# Designing a minibinder against an HflD homolog

The target is the high frequency lysogenization protein HflD homolog from Tolumonas auensis: MQHKQAMQTMALAAVCQAAWLVQQVARNGSCDEESMRCLLQGVLITDPNNAESVYPDRTLLREGYKTLVEQLGNNRNPKNVELTRYVIGMVALERKLSGKRRVLSALAERVSQVKRQAFHFDLLTDTVLSNLAGIYSDQISNLGPRIQVSGAPLYLQQPQVQHKIRALLLAGIRACVLWRQLGGRRRQILFFRKKVIAAAEAALRQL

The starting design is a 65-residue minibinder: MDLSNEKDRYKWFNYAADALYDPDDDPITDDDFKRELLEWVSEQVGLDFEDVYNGKFTDIDKVDI

Co-folded model of the target and the binder:
């Protein structure tokens, strides 16, 4: 029970981290690079032996765990409403994606191409990010309601910023897939928040 | 989106409900689900739902992603 809860909470923390990074990129044009790299590496892991191998260094999920606690906690921070919208949007798109096996297969093939590309290019280069963004745009964004990203128009108009945001949304959706595979249910966010918060706080203490 | 506007609040509520509702996973009535969602949204924004939503959308343009 505790290990299963801890892994579910890790996956949900990764979703929250994607939302947190999207907020940074949309408002500042940039984000914490190692937190982003952690999530992008998880996208490239398509057949993990266990949940831990998707995010092997959980210290790089620290901000995701913090965000998760803040989102599910009772606080009056306007940023939390924005982050909640991104998380809900990724969960909604993952729900639509989970029913489409042919789309999942096509997605997996395109991810394999990015894995080979990443052999020659750093994950954070626009070369790699533009291809990850293309996967999101082509395979996912039209499956359900589009996620409205709030931020500075100066940054949001730039193609490279859009690539970062779409790649991060793909990474968050990858984390949603893991969360559901581990037995995560959408209802837990709504009705059983105290249990999720306690697990996230325990994880933060061990970092 | 203008969350001081009732139509936009309804849009937000329906968006969250569609994303989180799964009757196959959670045997709960639609009315109970809607009540808990409203409670959660109110907790997210504190006691003054309108102030948080309005502040969040007043200074920033949005791009569909």
């Amino acid at each position: 029970m505790q290990h299963k809860q801890a892994m579910q909470t890790m996956a949900l923390a990764a979703v929250c981290q994607a939302a947190w990074l999207v907020q940074q990129v949309a408002r500042n044009g940039s984000c914490d690079e190692e937190s982003m790299r952690c999530l992008l590496q998880g996208v490239l892991i398509t057949d993990p032996n266990n949940a831990e191998s998707v995010y092997p260094d959980r210290t790089l999920l620290r901000e995701g765990y913090k965000t998760l606690v803040e989102q599910l906690g009772n606080n009056r921070n306007p940023k939390n409403v924005e982050l909640t919208r991104y998380v809900i949007g990724m969960v909604a798109l993952e729900r639509k994606l989970s029913g489409k096996r042919r789309v999942l297969s096509a997605l997996a093939e395109r991810v394999s191409q990015v894995k080979r590309q990443a052999f020659h290019f750093d994950l954070l280069t626009d070369t790699v990010l533009s291809n990850l963004a293309g996967i999101y745009s082509d395979q996912i964004s039209n499956l359900g309601p589009r996620i409205q990203v709030s931020g500075a128009p100066l940054y949001l108009q730039q193609p490279q910023v859009q690539h970062k945001i779409r790649a991060l949304l793909l990474a968050g959706i990858r984390a949603c897939v893991l969360w559901r595979q581990l037995g995560g249910r959408r209802r837990q966010i709504l009705f059983f928040r105290k249990k999720v918060i306690a697990a996230a706080e325990a994880a933060l203490r061990q970092l | 989106m203008d969350l001081s506007n009732e139509k936009d609040r309804y849009k937000w509520f329906n968006y969250a409900a569609d994303a989180l509702y799964d009757p196959d996973d959670d045997p709960i009535t639609d009315d109970d689900f809607k009540r808990e969602l409203l409670e959660w949204v109110s907790e997210q924004v504190g006691l003054d739902f309108e102030d948080v939503y309005n502040g969040k959308f007043t200074d920033i343009d949005k791009v569909d992603i």

The target site is mostly helical. It combines hydrophobic residues, including Val81, Ile88, Ile189, Leu190 and Phe191, with the positively charged Lys79, Arg186, Arg187 and Arg193. Any residue numbered above 65 belongs to the target.

Nothing here is measured; all structures and outcomes are computed predictions. Each variant is built on the running best, initially the starting design, which has no reliably predicted binding position.

## 1. P27E, W40F, Q44H

Do P27E, W40F and Q44H leave predicted binding better or worse than at the start?

Result: Better, and this variant becomes the running best. The binder now takes a defined position. Its loop residue Glu27 forms a salt bridge with target Arg187. On helix 2, Phe40 rests against Thr84, Ile189 and Leu190, while His44 contacts Lys79 and Val81 and hydrogen-bonds to Thr84. Charge pairing and hydrophobic burial both plausibly help, but no mutation can be credited alone.

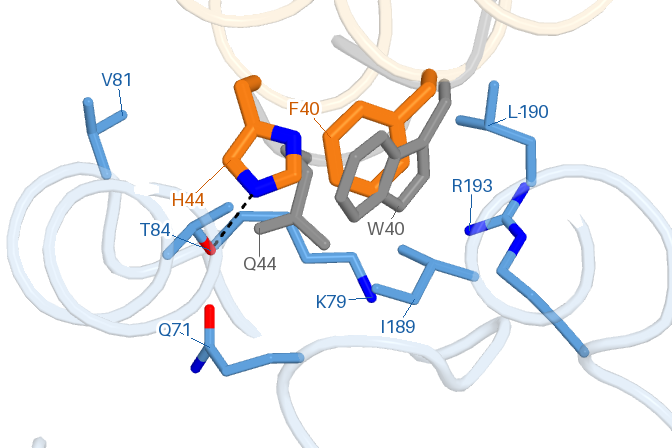
W40F and Q44H, with old side chains in gray, new ones in orange, and target residues including Thr84, Ile189 and Leu190 in blue. Throughout, dashed lines are the polar contacts of just the one model drawn; the discussion ignores those that don't recur across predictions.

## 2. A19V, L20I, I28Y, E43W

How do A19V, L20I, I28Y and E43W affect the modelled bound state?

Result: It is about as stable, so the running best stays. On binder helix 1, Val19 adds contact with target Ala92, while Ile20 loses Ile88. Loop residue Tyr28 keeps the same partners. As the binder shifts, Trp43 on helix 2 gives up the Arg193 salt bridge, but binder Glu39 takes it over, which may compensate.

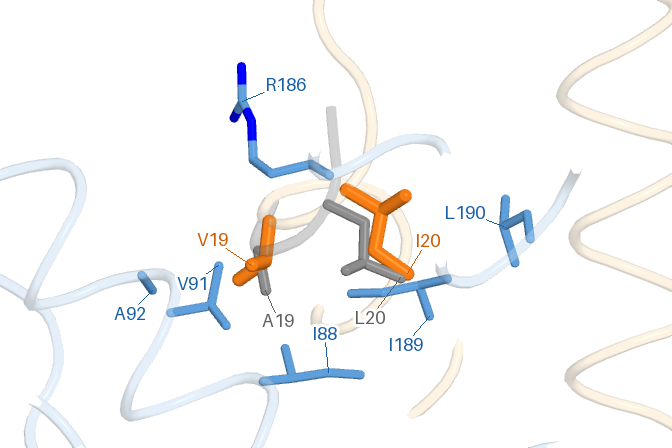
A19V and L20I with target Ile88, Ala92, Ile189 and Leu190.

## 3. D24L, H44Q, V45T

Is the D24L, H44Q, V45T variant a gain, a loss or neutral for predicted binding?

Result: Neutral, and it is not kept. Binder loop position 24 only grazes target Arg95 with either side chain. On helix 2, Gln44 preserves the hydrogen bond to Thr84 and adds one to the Gln71 backbone, while Thr45 takes over contact with Val81. Glutamine seems able to stand in for histidine in this setting.

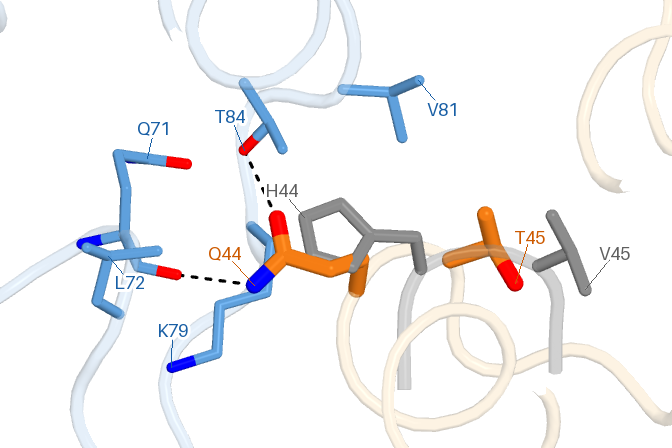
H44Q and V45T with target Gln71, Lys79, Val81 and Thr84.

## 4. A19Y, E27A, H44Q

Do A19Y, E27A and H44Q push the expected affinity up or down?

Result: Far down, and the variant is dropped. The binder can no longer be placed reliably. Its Ala19 previously sat against target Ile88, where tyrosine may not fit, and Ala27 cannot form the salt bridge to Arg187. Because variant 3 tolerates H44Q, the other two mutations are the likelier causes.

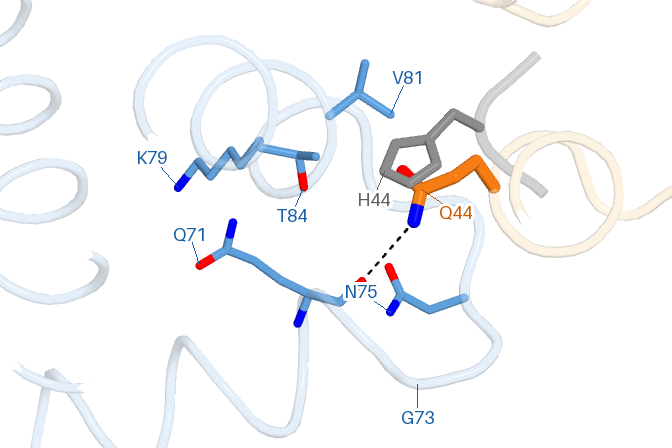
H44Q with target Gln71, Lys79, Val81 and Thr84.

## 5. A16L, A19G, D32E, I60V

With A16L, A19G, D32E and I60V, is binding predicted to be better or worse?

Result: Better, giving a new running best. The binder shifts, and on helix 1 Leu16 settles against target Ile88 while Gly19 only brushes it. Glu32 on helix 2 eases away from Phe191, Val60 on helix 4 hardly reaches the target, and binder Glu43 gains packing against Lys79. Moving bulk from position 19 to 16 may seat helix 1 more comfortably, though that change is not isolated.

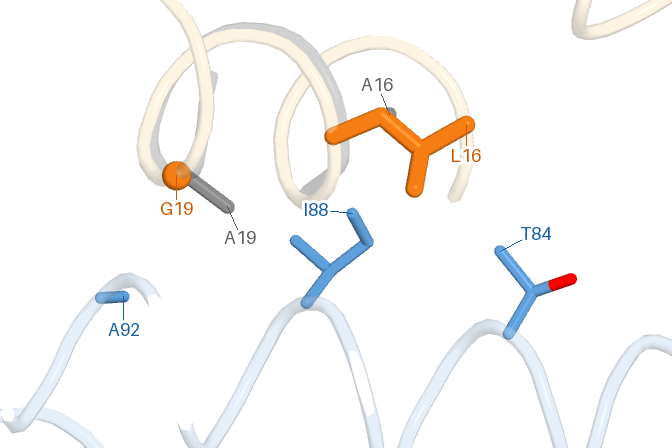
A19G and A16L with target Thr84, Ile88 and Ala92.

## 6. E36L, E43D, H44A, V60A

What do E36L, E43D, H44A and V60A do to the computed bound state?

Result: Its stability is about unaltered, and the running best stands. On helix 2, Leu36 meets target Phe191 and Phe192, the shorter Asp43 loses the salt bridges to Lys79 and Arg193, and Ala44 loses the Thr84 hydrogen bond. Ala60 makes no lasting contact. The binder shifts, separating its Glu27 from Arg187 and bringing its Leu16 onto Leu190. New hydrophobic contacts may offset the polar losses.

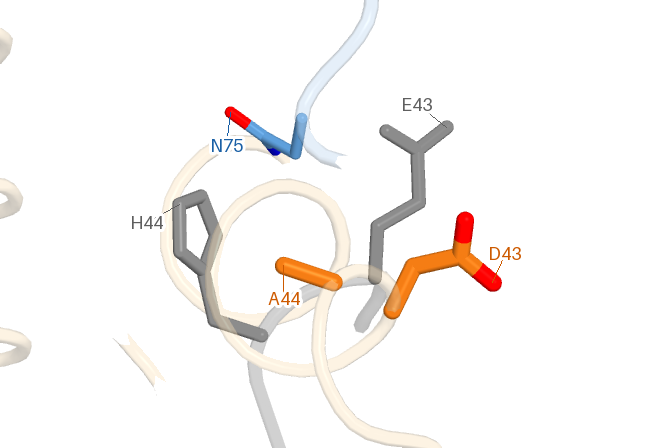
H44A and E43D with target Asn75, the old binder overlaid on the new pose.

## 7. D18Q, F33Y, I65M

Would you label D18Q, F33Y and I65M a predicted gain, loss or neutral change?

Result: A large loss, so none is kept. No dependable binding position remains. In the running best, Phe33 on helix 2 lies against target Leu190, where an added hydroxyl could be costly to bury. However, the binder's terminal Ile65 also contacts a separate patch including Val149 and Leu169, so its replacement may matter too. Asp18 on helix 1 has no steady partner at this stage.

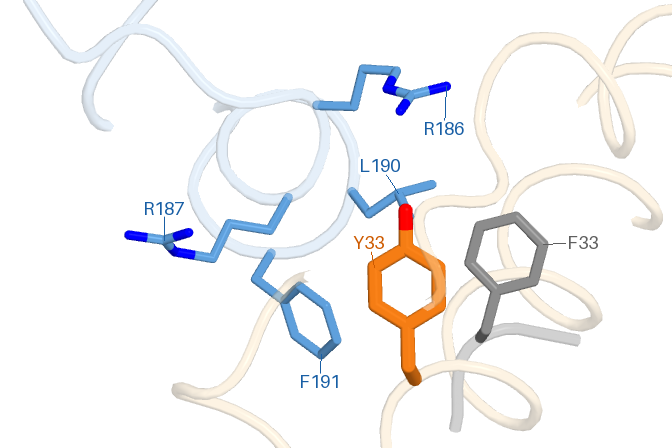
F33Y with target Arg186, Arg187, Leu190 and Phe191.

## 8. D22E, E43Y, L47D, D48Q

Which way do D22E, E43Y, L47D and D48Q move the predicted affinity?

Result: Down, leaving the running best in place. Binder loop residue Glu22 forms a salt bridge with target Arg185 instead of Arg186. Tyr43 still touches Lys79 but has no charge to pair with it or Arg193. In the loop after helix 2, Asp47 stays beside Pro78 and Lys79, and Gln48 contacts Val81. Disturbed charge pairing may contribute, although binder Glu36 picks up Arg193.

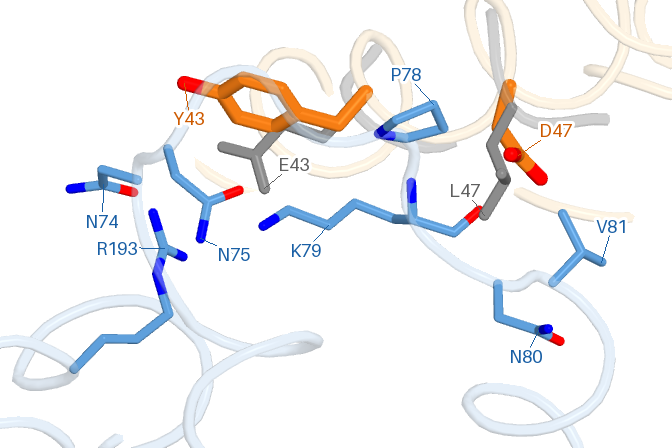
L47D and E43Y with target Pro78, Lys79 and Arg193.

## 9. E32Q, E36Q, D59R

Do E32Q, E36Q and D59R make modelled binding better or worse?

Result: Neither; it looks about equal, and the variant is set aside. On helix 2, Gln32 and Gln36 both lie against target Phe191, suggesting that this contact needs no negative charge. Arg59 on helix 4 remains at the fringe of the interface, like the aspartate it replaces.

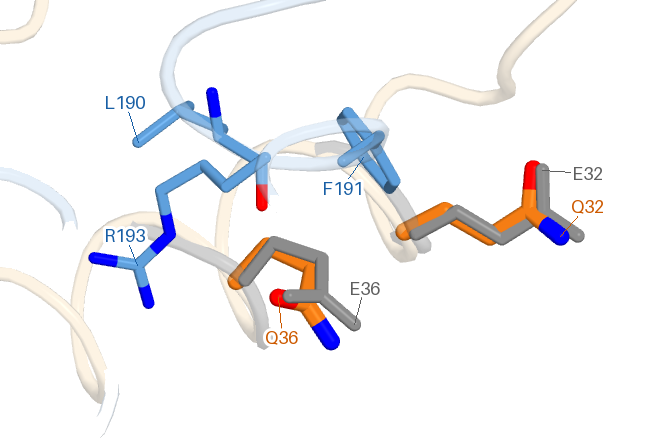
E36Q and E32Q with target Leu190, Phe191 and Arg193.

## 10. S42A, V45G, G55S

How would you characterise the effect of S42A, V45G and G55S on the bound state?

Result: It is predicted to be stabilised, and this becomes the running best. Binder positions 42, on helix 2, and 55, in a loop, have no lasting target contact before or after. Gly45 on helix 2 only skims target Pro78. Alanine generally favors helices more than serine does, but the contacts do not explain the improvement.

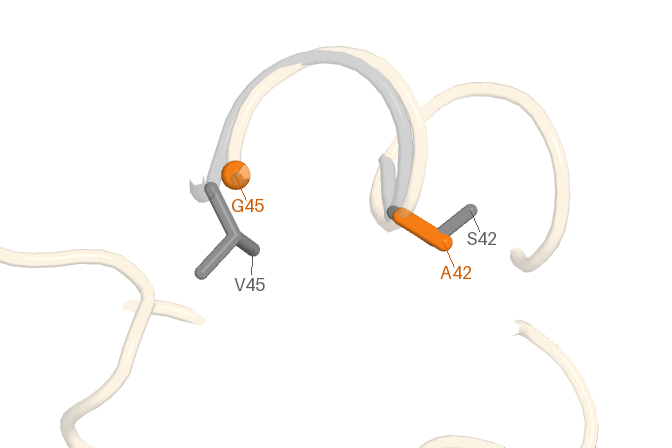
V45G and S42A, with no target residue near enough to draw.

## 11. W12F, L37A

Do W12F and L37A amount to a gain, a loss or no change in computed binding?

Result: A loss, and both are discarded. In the running best, Trp12 on helix 1 covers target Val81, Thr84 and Arg85, and Leu37 on helix 2 meets Leu190. The variant docks differently, with Phe12 against target Thr46, Arg174 and Val177, and Ala37 against Ile88. Shrinking both hydrophobic side chains probably removes support for the earlier arrangement.

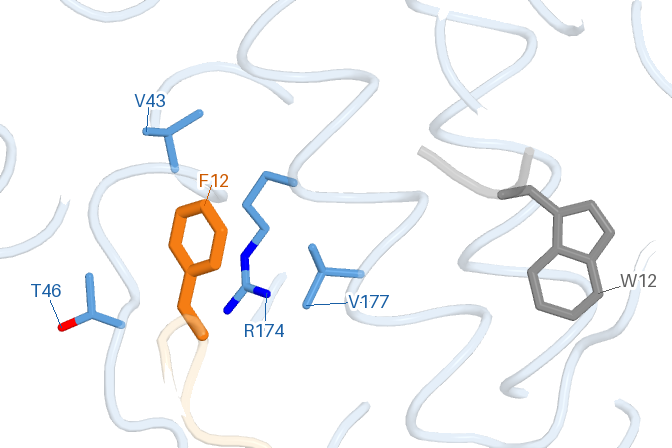
W12F with target Val43, Thr46, Arg174 and Val177, the old binder overlaid on the new pose.

## 12. D26P, E39R

Would you expect D26P and E39R to raise or lower affinity?

Result: Predicted affinity goes up, and both mutations are carried forward. Binder loop position 26 still has no steady partner, and Arg39 on helix 2 merely grazes the like-charged target Arg193. Proline might stiffen the loop, but the contacts offer no clear explanation.

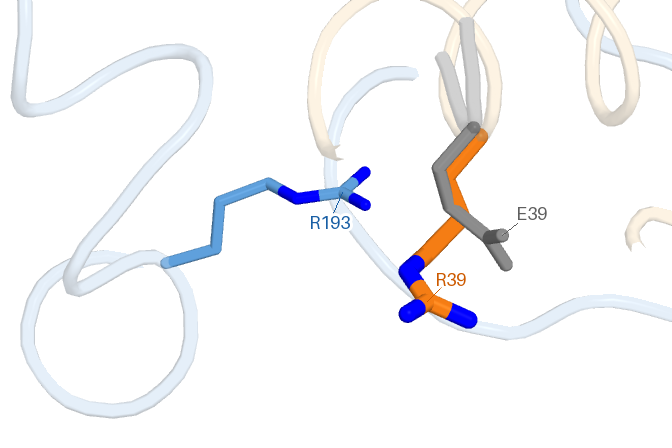
E39R with target Arg193.

## 13. E32Y, E43A

Is the E32Y, E43A variant predicted to bind better or worse than the running best?

Result: Far worse, so it is dropped. On helix 2, Tyr32 keeps contact with target Phe191. Ala43 touches Asn74 but loses the salt bridges to Lys79 and Arg193 and the backbone hydrogen bond to Lys79. Binder Phe40 also leaves Lys79 and Thr84. Since variants 2 and 6 tolerate losing Glu43, the damage may reflect a lack of compensating contacts, or a contribution from Tyr32.

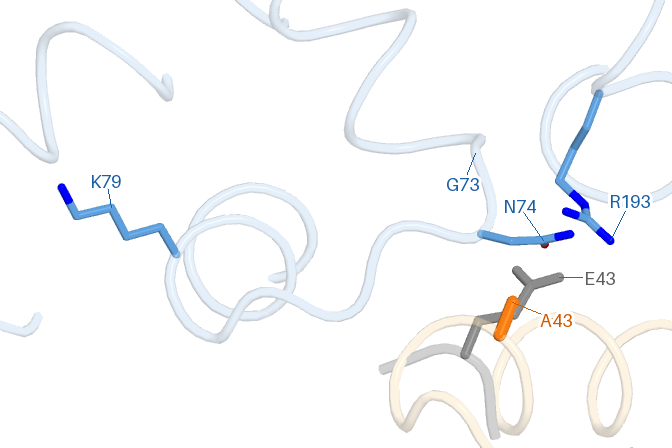
E43A with target Asn74, Lys79 and Arg193.

## 14. L37A, T58D, V63G

How does the modelled bound state respond to L37A, T58D and V63G?

Result: It is destabilised, and the running best stays. Binder Ala37 scarcely reaches target Leu190. Positions 58 and 63 on helix 4 have no steady target contact, though glycine could weaken that helix. Together with variant 11, this suggests that leucine's reach matters at position 37.

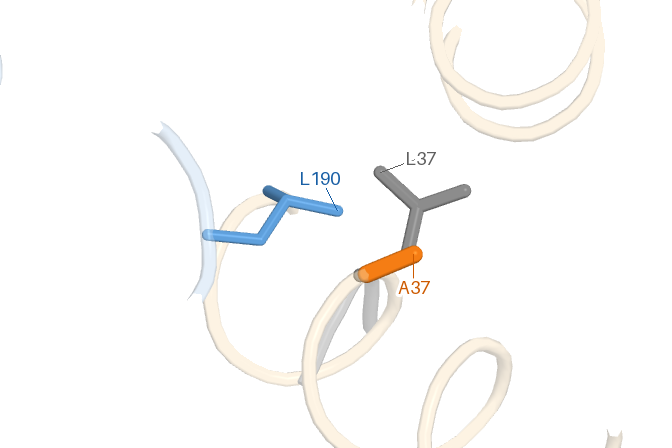
L37A with target Leu190.

## 15. L20F, I28M, L37Y

For predicted binding, is the L20F, I28M, L37Y variant a gain, a loss or neutral?

Result: A large loss, and it is not kept. The binder sits differently. Phe20 on helix 1 leaves target Ile88, Ile189 and Leu190 for Arg180 and Gln181, and loop residue Met28 leaves Phe191. Tyr37 moves off Leu190 toward Leu72 and Thr84, hydrogen-bonding to Gln71. The aromatic rings may be too bulky for the spaces the leucines fill.

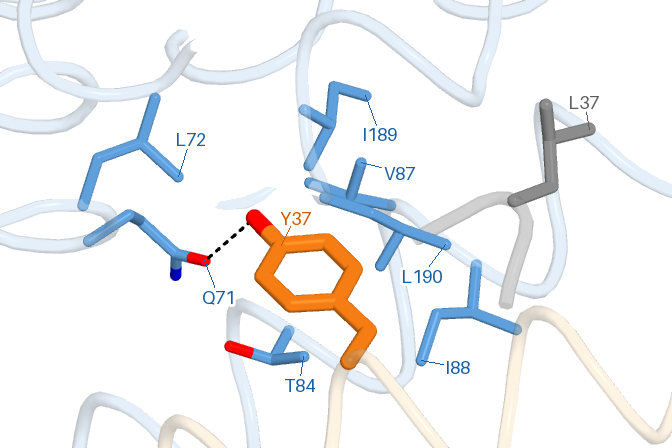
L37Y with target Gln71, Leu72, Thr84 and Ile88, the old binder overlaid on the new pose.

## What this target wants

The overall best is variant 12, which accumulates the mutations of variants 1, 5, 10 and 12. It has a confidently modelled interface and is predicted to bind far better than the start.

Its sequence is: MDLSNEKDRYKWFNYLADGLYDPDDPEITDDEFKRELLRFVAEHGGLDFEDVYNSKFTDVDKVDI

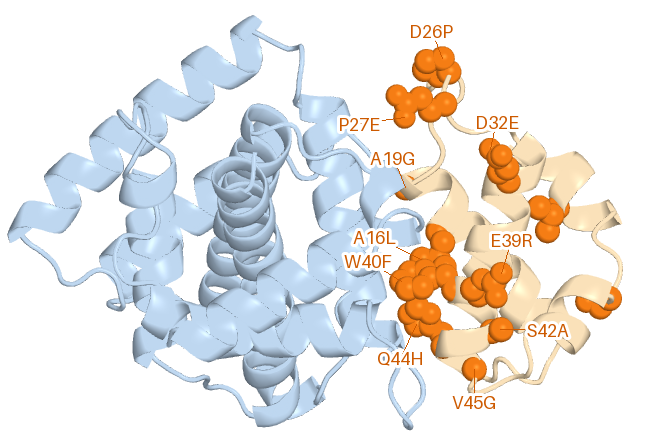
The final complex, with the target in pale blue, the binder in pale orange and side chains that differ from the start as orange spheres.

The predictions favor a hydrophobic centre, with binder Leu20, Phe33, Leu37 and Phe40 gathered around target Leu190, and the aromatic Trp12 and Tyr15 along the target helix bearing Arg85. Binder Ile28, Glu32 and Glu36 cover Phe191, and glutamine appears acceptable at 32 and 36.

Around that centre, they favor acidic binder side chains facing the target's positive charges: Asp22 with Arg186, Asp25 and Glu27 with Arg187, and Glu43 with Lys79 and Arg193. Histidine or glutamine at binder position 44 can hydrogen-bond to Thr84, and a small residue suits position 19.

They disfavor aromatic bulk at binder positions 19, 20 and 37, alanine at 37, tyrosine at 33, and removing salt bridges without compensation. Because every variant combines mutations, each of these preferences remains an inference.